Target, a 4-oxalocrotonate tautomerase from Actinomycetes (possibly one domain of it): MPTITIDTPELPVPRRRAVAVRLTRWLSRHGVTPAHVVVRFVDTPPNSAFSGGMPLDALPQGDSQVRHASVVCCVGPERDERFREALADEVAQALGTTEQTPFLYVEFRPTPPAQVYLARAGRLTRADGAPVADRRDVTDHQREGER

Starting nanobody: QVQLQESGGGLVQAGGSLTLSCAVSGLSVKYQRDGWFRQAPGKEREFVAAIRSSRGSTYYTDSVKGRFTISRDNAKNTVFLQMNSLKPEDTAVYYCAAVQTKGIGFGLDDEYYDYWGQGTQVTVSS

Structure prediction before any mutation:
């Protein structure tokens, strides 16, 4: 279940949508079901991000479509270095970064599907497809998970 | 009309060398990014090397580092792939690819590139 969180100064909704669709399409071509892709935008307030002690808002944007962005990609630990580099490449392109972009940070957090839970159709499920056990006492054997 | 034409492929013995060329026409060199990809029979096309026209910075897939060198001649808008110490596993059809972009990425995914050549066969015999 890839989750991509983009912390950047507020973007117009059409731009956010275009980025989310582009990243979802890219991940789909790399074996991810589109409905499993989550893209979140977090609007960075003014004067809230610094690098090397320098406020990121003070840096010239140039021809970049964003002044700065900090991106966290939660992806399965089975994804190798090539996959990570290609996704970072795609994130940079989707955000419209250029050589004049003041700051872009992309981090990968290996996230085993067995450690991810979600509710999409009203039932809590584990992202690796394993049943979620709901055993409350010895007498509740009818809901025993598969082994 | 943008056209990419590869040349220089052929049959070579293991340990040998080849130089591939890709002539790019109809595309301005400014902000041009170039890449080489290859596809072996029955396999997916894979990234080999990339170069930026403006700064000459390069990136290589691990299996070719130290053996392959990508370069370009901006005056002729031609991209080269020098392949040394060739191995049978380097046997593939080699494609050059190009795009114009101000983006900072190297373009490791084939969808990054808008323009593609027809390919040139490289065969490495043991």
């Amino acid at each position: 279940m890839p989750t991509i969180t983009i912390d950047t100064p507020e973007l117009p909704v059409p731009r956010r949508r275009a980025v989310a669709v582009r990243l979802t399409r890219w991940l789909s071509r790399h074996g991810v079901t589109p409905a499993h892709v989550v893209v979140r935008f977090v609007d960075t307030p003014p004067n809230s991000a610094f690098s090397g002690g320098m406020p990121l808002d003070a840096l010239p944007q140039g021809d970049s479509q964003v002044r700065h962005a900090s991106v966290v990609c939660c992806v399965g630990p089975e994804r190798d270095e090539r996959f990570r580099e290609a996704l970072a490449d795609e994130v940079a392109q989707a955000l419209g970064t250029t050589e004049q972009t003041p700051f872009l940070y992309v981090e990968f957090r290996p996230t085993p599907p067995a450690q991810v839970y979600l509710a999409r159709a009203g039932r809590l499920t584990r992202a690796d497809g394993a049943p979620v056990a709901d055993r409350r006492d010895v007498t509740d054997h009818q809901r025993e998970g598969e082994r | 009309q943008v056209q990419l034409q590869e040349s220089g492929g052929g049959l070579v013995q293991a340990g040998g060398s080849l130089t591939l060329s890709c002539a790019v026409s109809g595309l301005s060199v400014k902000y041009q990014r170039d890449g080489w990809f290859r596809q072996a029979p029955g396999k997916e096309r894979e990234f080999v090397a990339a170069i930026r026209s403006s700064r000459g910075s390069t990136y290589y897939t691990d299996s070719v580092k130290g053996r392959f060198t990508i370069s370009r001649d901006n005056a002729k808008n031609t991209v080269f792939l020098q392949m040394n110490s060739l191995k049978p596993e380097d046997t593939a059809v080699y494609y050059c690819a190009a795009v114009q972009t101000k983006g900072i990425g190297f373009g490791l995914d084939d969808e990054y590139y808008d323009y593609w050549g027809q390919g040139t066969q490289v065969t490495v015999s043991s």

The site is a helical face of the target, with Trp26 and Arg29 on one side and Glu85 through Gln93 on the other, plus loops carrying Asp63 and Thr97 through Glu99. The nanobody meets it mainly with CDR3, helped by CDR2. Numbering is sequential along each chain, with no antibody scheme. All structures and binding outcomes here are computer predictions, with nothing measured.

Mutations are always in the binder, and the residues they contact are the target's. Each variant is compared with its parent, the best design up to that point.

The first variant changes arginine 55 to tyrosine and leucine 108 to tyrosine. Arg55, in CDR2, forms a salt bridge with the target's Glu99, while Leu108, in CDR3, rests against Glu85 and Ala86 and hydrogen bonds to Asp89 through its backbone. Modeling suggests that the pair loosens binding. No reliable pose emerges, and either the lost charge or the bulkier ring at 108 could be responsible.

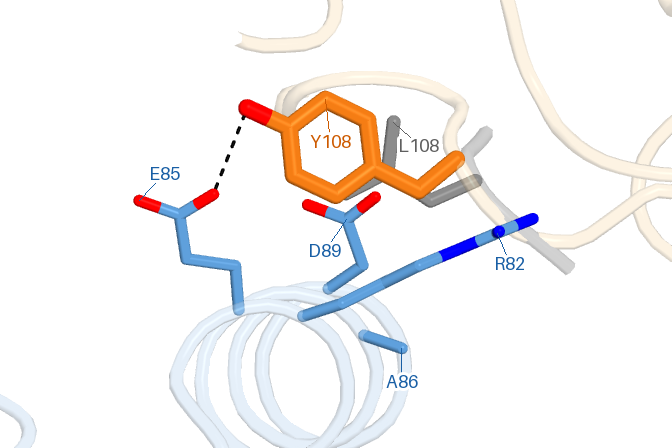
Leucine 108 to tyrosine near the target's Glu85, Ala86 and Asp89, with the old side chain gray, the new one orange and target residues blue. Here and below, any dashes link polar atoms that lie close in one sampled model; the description keeps to bonds found in a majority of the models.

Next come glycine 107 to asparagine and leucine 108 to phenylalanine, at neighbors whose backbones both bond to the target's Asp89. With these, the binder is predicted to bind less avidly. Its placement is uncertain, perhaps because a stretch lying this close to the helix has little room for extra bulk.

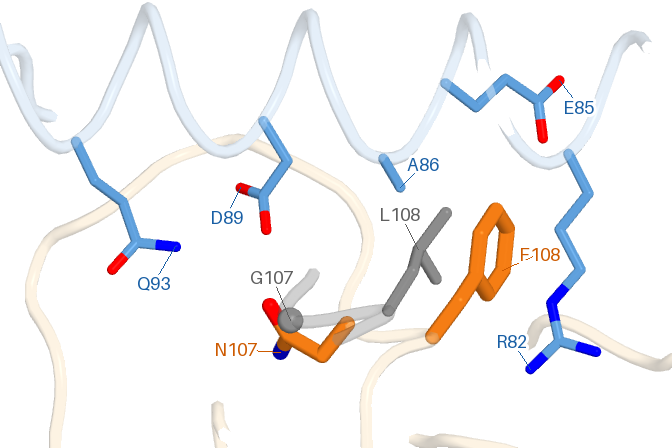
Glycine 107 to asparagine and leucine 108 to phenylalanine, with the target's Glu85, Ala86, Asp89 and Gln93.

Another variant takes arginine 52 to tyrosine and lysine 102 to threonine. Arg52 pairs with the target's Glu99, and Lys102 pairs with Asp63 while leaning on Thr98. Once both mutations are in, predicted affinity is lower. The model cannot settle on a complex. Giving up two salt bridges is a plausible cause, though their shares can't be separated.

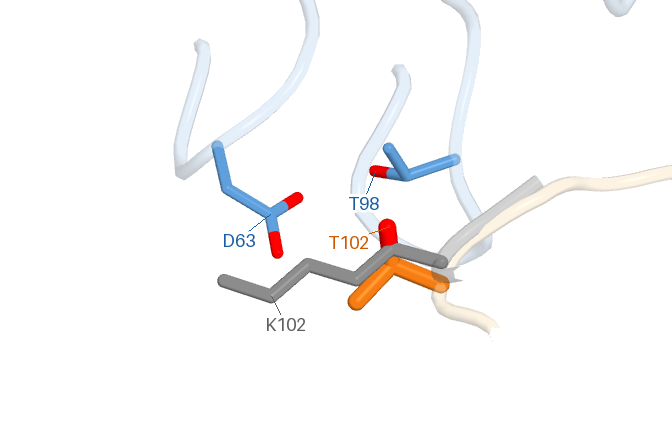
Lysine 102 to threonine beside the target's Asp63 and Thr98.

Lysine 102 to arginine is then tried with glutamate 111 to glycine. Lys102 has its bridge to Asp63, and Glu111 has bridges to the target's Arg25 and Arg29. This combination is expected to weaken the complex, and it yields no trustworthy pose. Arginine keeps the charge at 102, so stripping away the side chain at 111 is a reasonable suspect, but an unproven one.

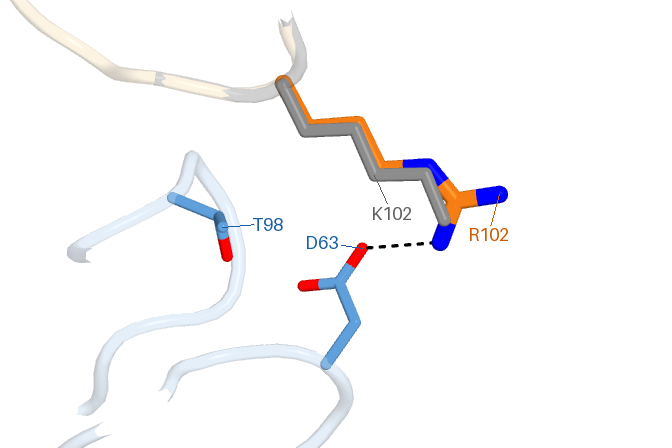
Lysine 102 to arginine beside the target's Asp63 and Thr98.

Now take glycine 105 to glutamate with aspartate 109 to threonine. Gly105 only grazes the target's Asp89, while Asp109 hydrogen bonds to Trp26 and lies against it. Affinity is estimated to be lower than the parent's. There is no dependable structure to inspect, but a new carboxylate near Asp89 could be repelled.

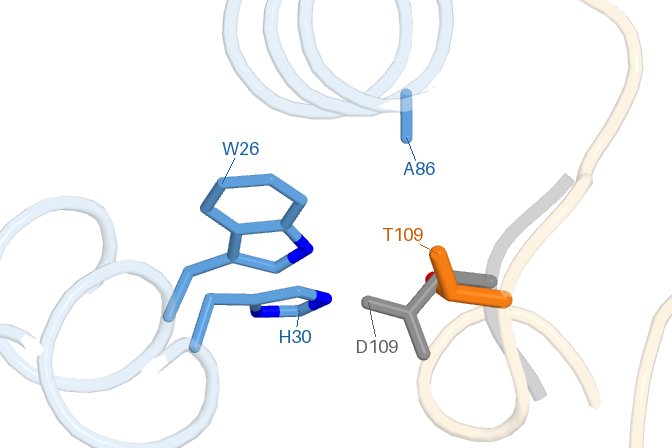
Aspartate 109 to threonine, overlaid on the parent's pose, with the target's Trp26, His30 and Ala86.

The next pairing is lysine 102 to proline and isoleucine 104 to leucine. Lys102 reaches Asp63, and Ile104 nestles among the target's Ala92, Thr97, Thr98 and Glu99. This binder is predicted to engage less tightly than the parent. Its position is unresolved. Proline removes a charge and restricts the backbone, which may be the larger disturbance.

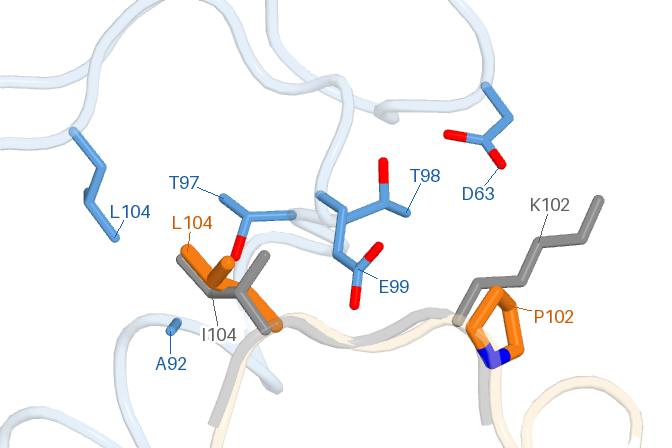
Lysine 102 to proline and isoleucine 104 to leucine, with the target's Asp63, Ala92 and Thr97 through Glu99.

Glycine 103 to asparagine comes with glutamate 111 to tyrosine. Gly103 hardly reaches the target's Thr97 and Thr98, whereas Glu111 pairs with Arg25 and Arg29. The modeled complex suggests much tighter binding, and this variant becomes the parent.

Asn103 hydrogen bonds to the backbone of the target's Ala92 and Thr97 and rests on Gln93. Tyr111 gives up the salt bridges but still lies against Arg29 and adds a hydrogen bond to Glu90. Elsewhere, the binder's Tyr112 gains a bond to Glu90 and Leu108 settles against Asp89, while Ile104 loses its packing on Ala92 and Asp109 its packing on Trp26. The gain probably reflects new anchors at two separate points, though neither mutation can claim it alone.

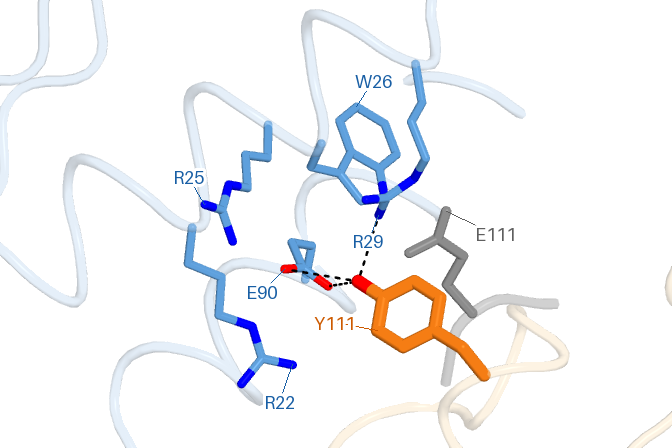
Glutamate 111 to tyrosine among the target's Arg25, Trp26, Arg29 and Glu90.

On that parent, the next variant changes asparagine 103 to lysine and tyrosine 112 to phenylalanine. Asn103 holds the target's backbone at Ala92 and Thr97, and Tyr112 lies over Asp89 and Gln93 while bonding to Glu90. With both changes, the binder is predicted to bind far less avidly. No convincing complex forms, possibly because hydrogen bonding groups are altered at both positions.

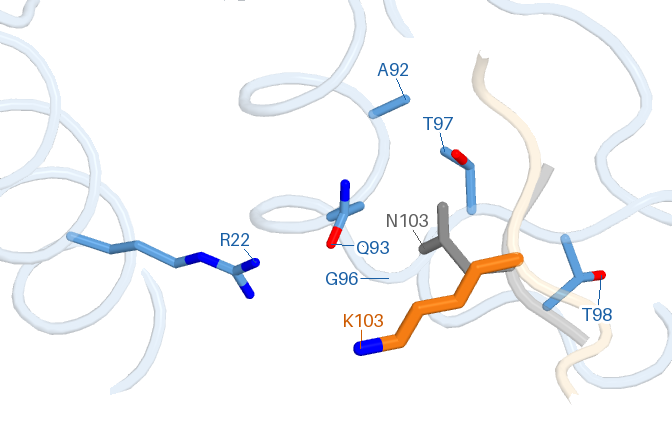
Asparagine 103 to lysine near the target's Ala92, Gln93, Gly96 and Thr97.

Glycine 105 to tyrosine is combined with aspartate 109 to asparagine. Both old residues make only glancing contact, Gly105 with the target's Asp89, Ala92 and Gln93, and Asp109 with Trp26 and Asp89. Computed affinity is much lower, with no credible pose. Those light contacts explain little, but the loop may need glycine's small size or flexibility at 105.

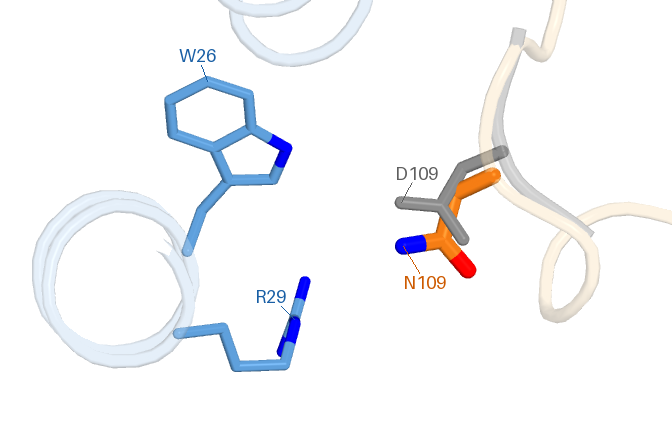
Aspartate 109 to asparagine, overlaid on the parent's pose, with the target's Trp26 and Arg29.

Then there is lysine 102 to histidine with phenylalanine 106 to histidine. Lys102 still pairs with the target's Asp63, and Phe106 meets Asp89 through both packing and a backbone hydrogen bond. These mutations are expected to weaken the complex greatly, and the model cannot place the binder with confidence. Histidine is shorter than lysine and mostly uncharged, and it is more polar than phenylalanine, so either site could suffer.

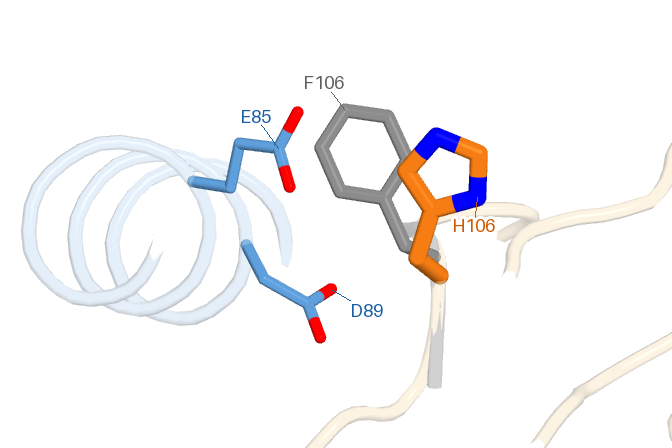
Phenylalanine 106 to histidine, overlaid on the parent's pose, with the target's Glu85 and Asp89.

Aspartate 109 to alanine is tried alone, at a residue that just brushes the target's Trp26 and Asp89. Affinity is estimated to be higher than the parent's, so the mutation is carried forward. Ala109 only skims Asp89, and no new contact explains the gain. Removing a negative charge near an acidic helix may help. If so, the earlier threonine and asparagine, which also remove it, may have been undone by the accompanying mutations at 105.

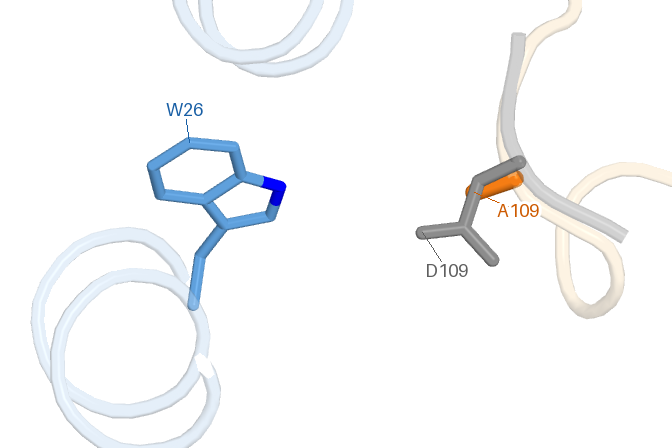
Aspartate 109 to alanine beside the target's Trp26.

The following variant has asparagine 103 to leucine and isoleucine 104 to leucine. Asn103 bonds to the target's backbone, while Ile104 makes a backbone-to-backbone bond with Thr97 and lies along Thr97 through Glu99. This binder is predicted to engage less tightly than the parent.

Leu103 touches Gln93 and Gly96 but loses the bonds to Ala92 and Thr97. Leu104 keeps its Thr97 bond and gains a backbone bond to Gln93, but no longer packs against Glu99, and the binder's Leu108 loses its packing on Asp89. Nonpolar contact seems a poor substitute for the amide at 103.

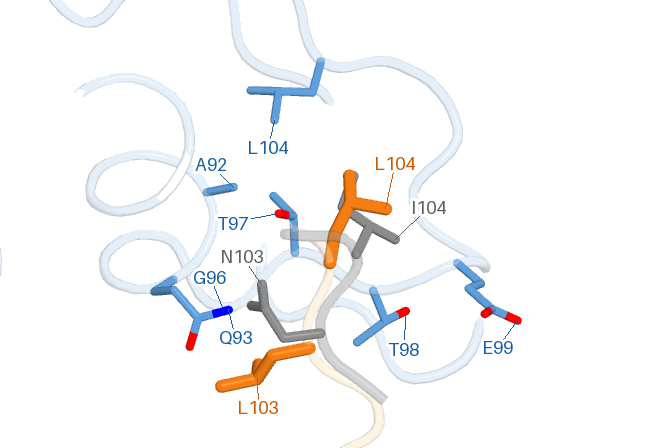
Asparagine 103 to leucine and isoleucine 104 to leucine, with the target's Ala92, Gln93 and Gly96 through Glu99.

Tyrosine 112 to phenylalanine now appears by itself. Tyr112 covers the target's Asp89, Glu90 and Gln93 and hydrogen bonds to both the side chain and backbone of Glu90. Modeling suggests far looser binding, with no reliable pose. Only a hydroxyl has been removed, which points to its bonding with Glu90 as a key anchor. That loss could also explain the earlier result with Lys103.

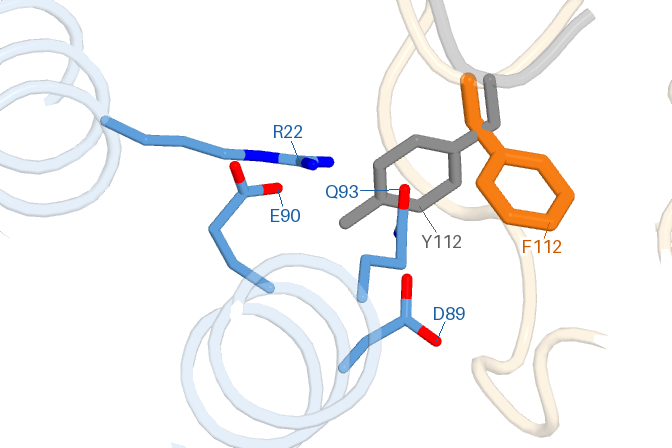
Tyrosine 112 to phenylalanine among the target's Arg22, Asp89, Glu90 and Gln93.

Next are isoleucine 104 to asparagine and leucine 108 to isoleucine. Ile104 sits along the target's Thr97 through Glu99, and Leu108 against Glu85, Ala86 and Asp89. With this pair, the binder is predicted to bind more avidly, and it becomes the parent.

Asn104 keeps the packing and backbone bond, and adds hydrogen bonds to Thr97 and the backbone of Thr98. Ile108 makes the same contacts as leucine, while the binder's framework residue Asp62, already near Glu81, is now also near the like-charged Glu85. An amide suiting this polar loop is the likelier explanation, although the two mutations are not separated.

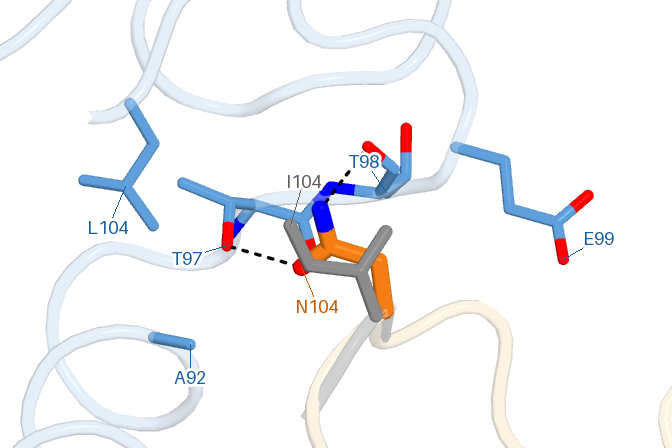
Isoleucine 104 to asparagine beside the target's Ala92, Thr97, Thr98 and Glu99.

Asparagine 103 to leucine is then tested alone. Here Asn103 bonds to the target's Gln93 as well as the backbone of Ala92 and Thr97. With leucine in place, predicted affinity is much lower and the pose is uncertain. Leucine is similar in size but has no polar side-chain groups, so those bonds probably matter. The milder drop seen earlier involved different residues at 104 and 108.

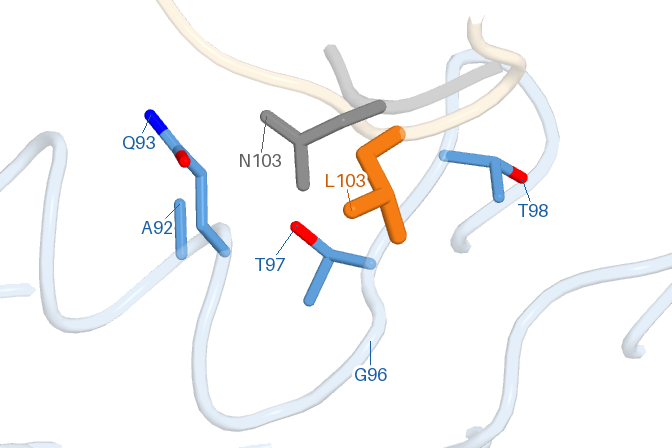
Asparagine 103 to leucine near the target's Ala92, Gln93, Gly96 and Thr97.

Asparagine 104 to glutamine is paired with glycine 107 to tyrosine. Asn104 bonds to the target's Thr97 and Thr98, and the Gly107 backbone bonds to Asp89. The pair is expected to weaken the complex severely, and no dependable arrangement is found. Glutamine may overshoot its partners, or the ring at 107 may collide with the helix.

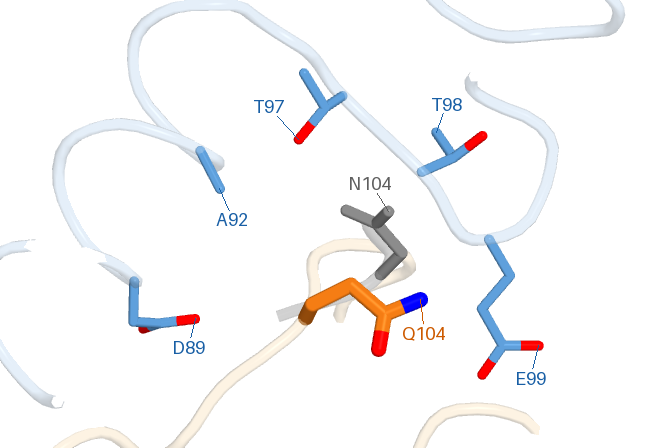
Asparagine 104 to glutamine beside the target's Ala92, Thr97, Thr98 and Glu99.

Another variant makes glycine 107 to arginine and tyrosine 111 to asparagine. Gly107 has its bond to Asp89, while Tyr111 both packs against and bonds to the target's Arg29 and Glu90. Affinity is estimated to be far below the parent's, without a convincing pose. Asparagine is probably too short to span both partners, and arginine may crowd 107 despite its complementary charge.

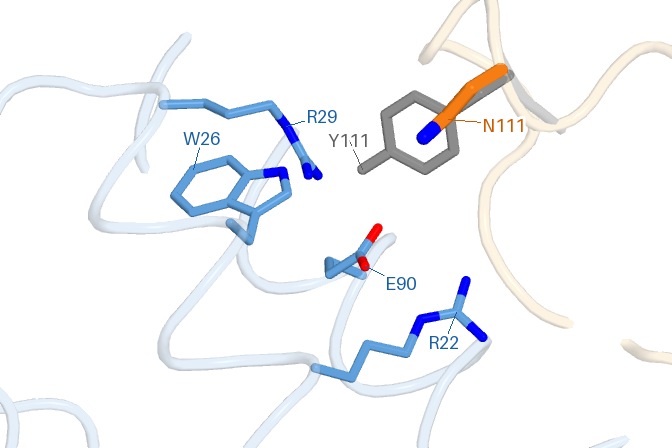
Tyrosine 111 to asparagine, overlaid on the parent's pose, with the target's Trp26, Arg29 and Glu90.

Glycine 107 to asparagine is also tried alone, where the old residue's contact is its backbone bond to the target's Asp89. This binder is predicted to engage far less tightly than the parent, and the model cannot place it securely. The position probably needs glycine's lack of bulk or its backbone freedom, which fits every variant that replaces it.

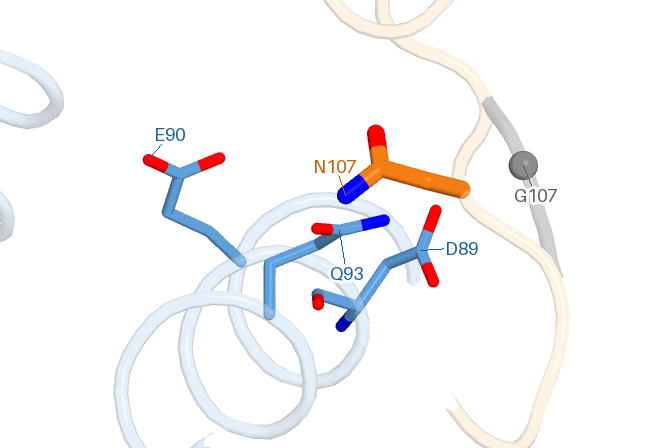
Glycine 107 to asparagine, overlaid on the parent's pose, with the target's Asp89, Glu90 and Gln93.

The best design overall carries glycine 103 to asparagine, isoleucine 104 to asparagine, leucine 108 to isoleucine, aspartate 109 to alanine and glutamate 111 to tyrosine. Its interface is modeled with confidence, and it is predicted to bind far better than the starting nanobody.

Its sequence: QVQLQESGGGLVQAGGSLTLSCAVSGLSVKYQRDGWFRQAPGKEREFVAAIRSSRGSTYYTDSVKGRFTISRDNAKNTVFLQMNSLKPEDTAVYYCAAVQTKNNGFGIADYYYDYWGQGTQVTVSS

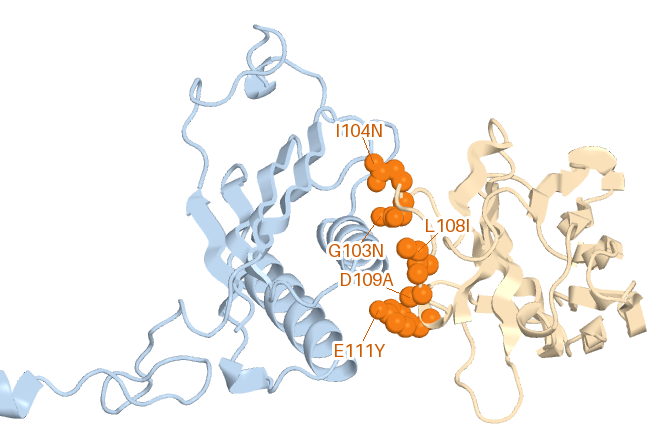
The whole final complex, with the target pale blue, the binder pale orange and side chains that differ from the start as orange spheres.

For this target, the predictions favor a CDR3 that lies close along the acidic helix and is held by neutral hydrogen bonding side chains. That means asparagines at binder positions 103 and 104 for the target's Ala92 through Thr98, and tyrosines at 111 for Arg29 and Glu90 and at 112 for Glu90. Between them, the backbone of 106 through 108 grips Asp89, with glycine at 107, an aliphatic side chain at 108 and a small, uncharged alanine at 109. Around the edge, the binder's Lys102 and Arg55 pair with Asp63 and Glu99, and its Tyr59 bonds to Glu85.

The clearest things to avoid, each shown by a single mutation, are leucine in place of the amide at 103, loss of the hydroxyl at 112 and an added side chain at 107. The predictions also lean against replacing Gly105 or Lys102 and against aromatic rings at 108, though that evidence comes only from paired mutations.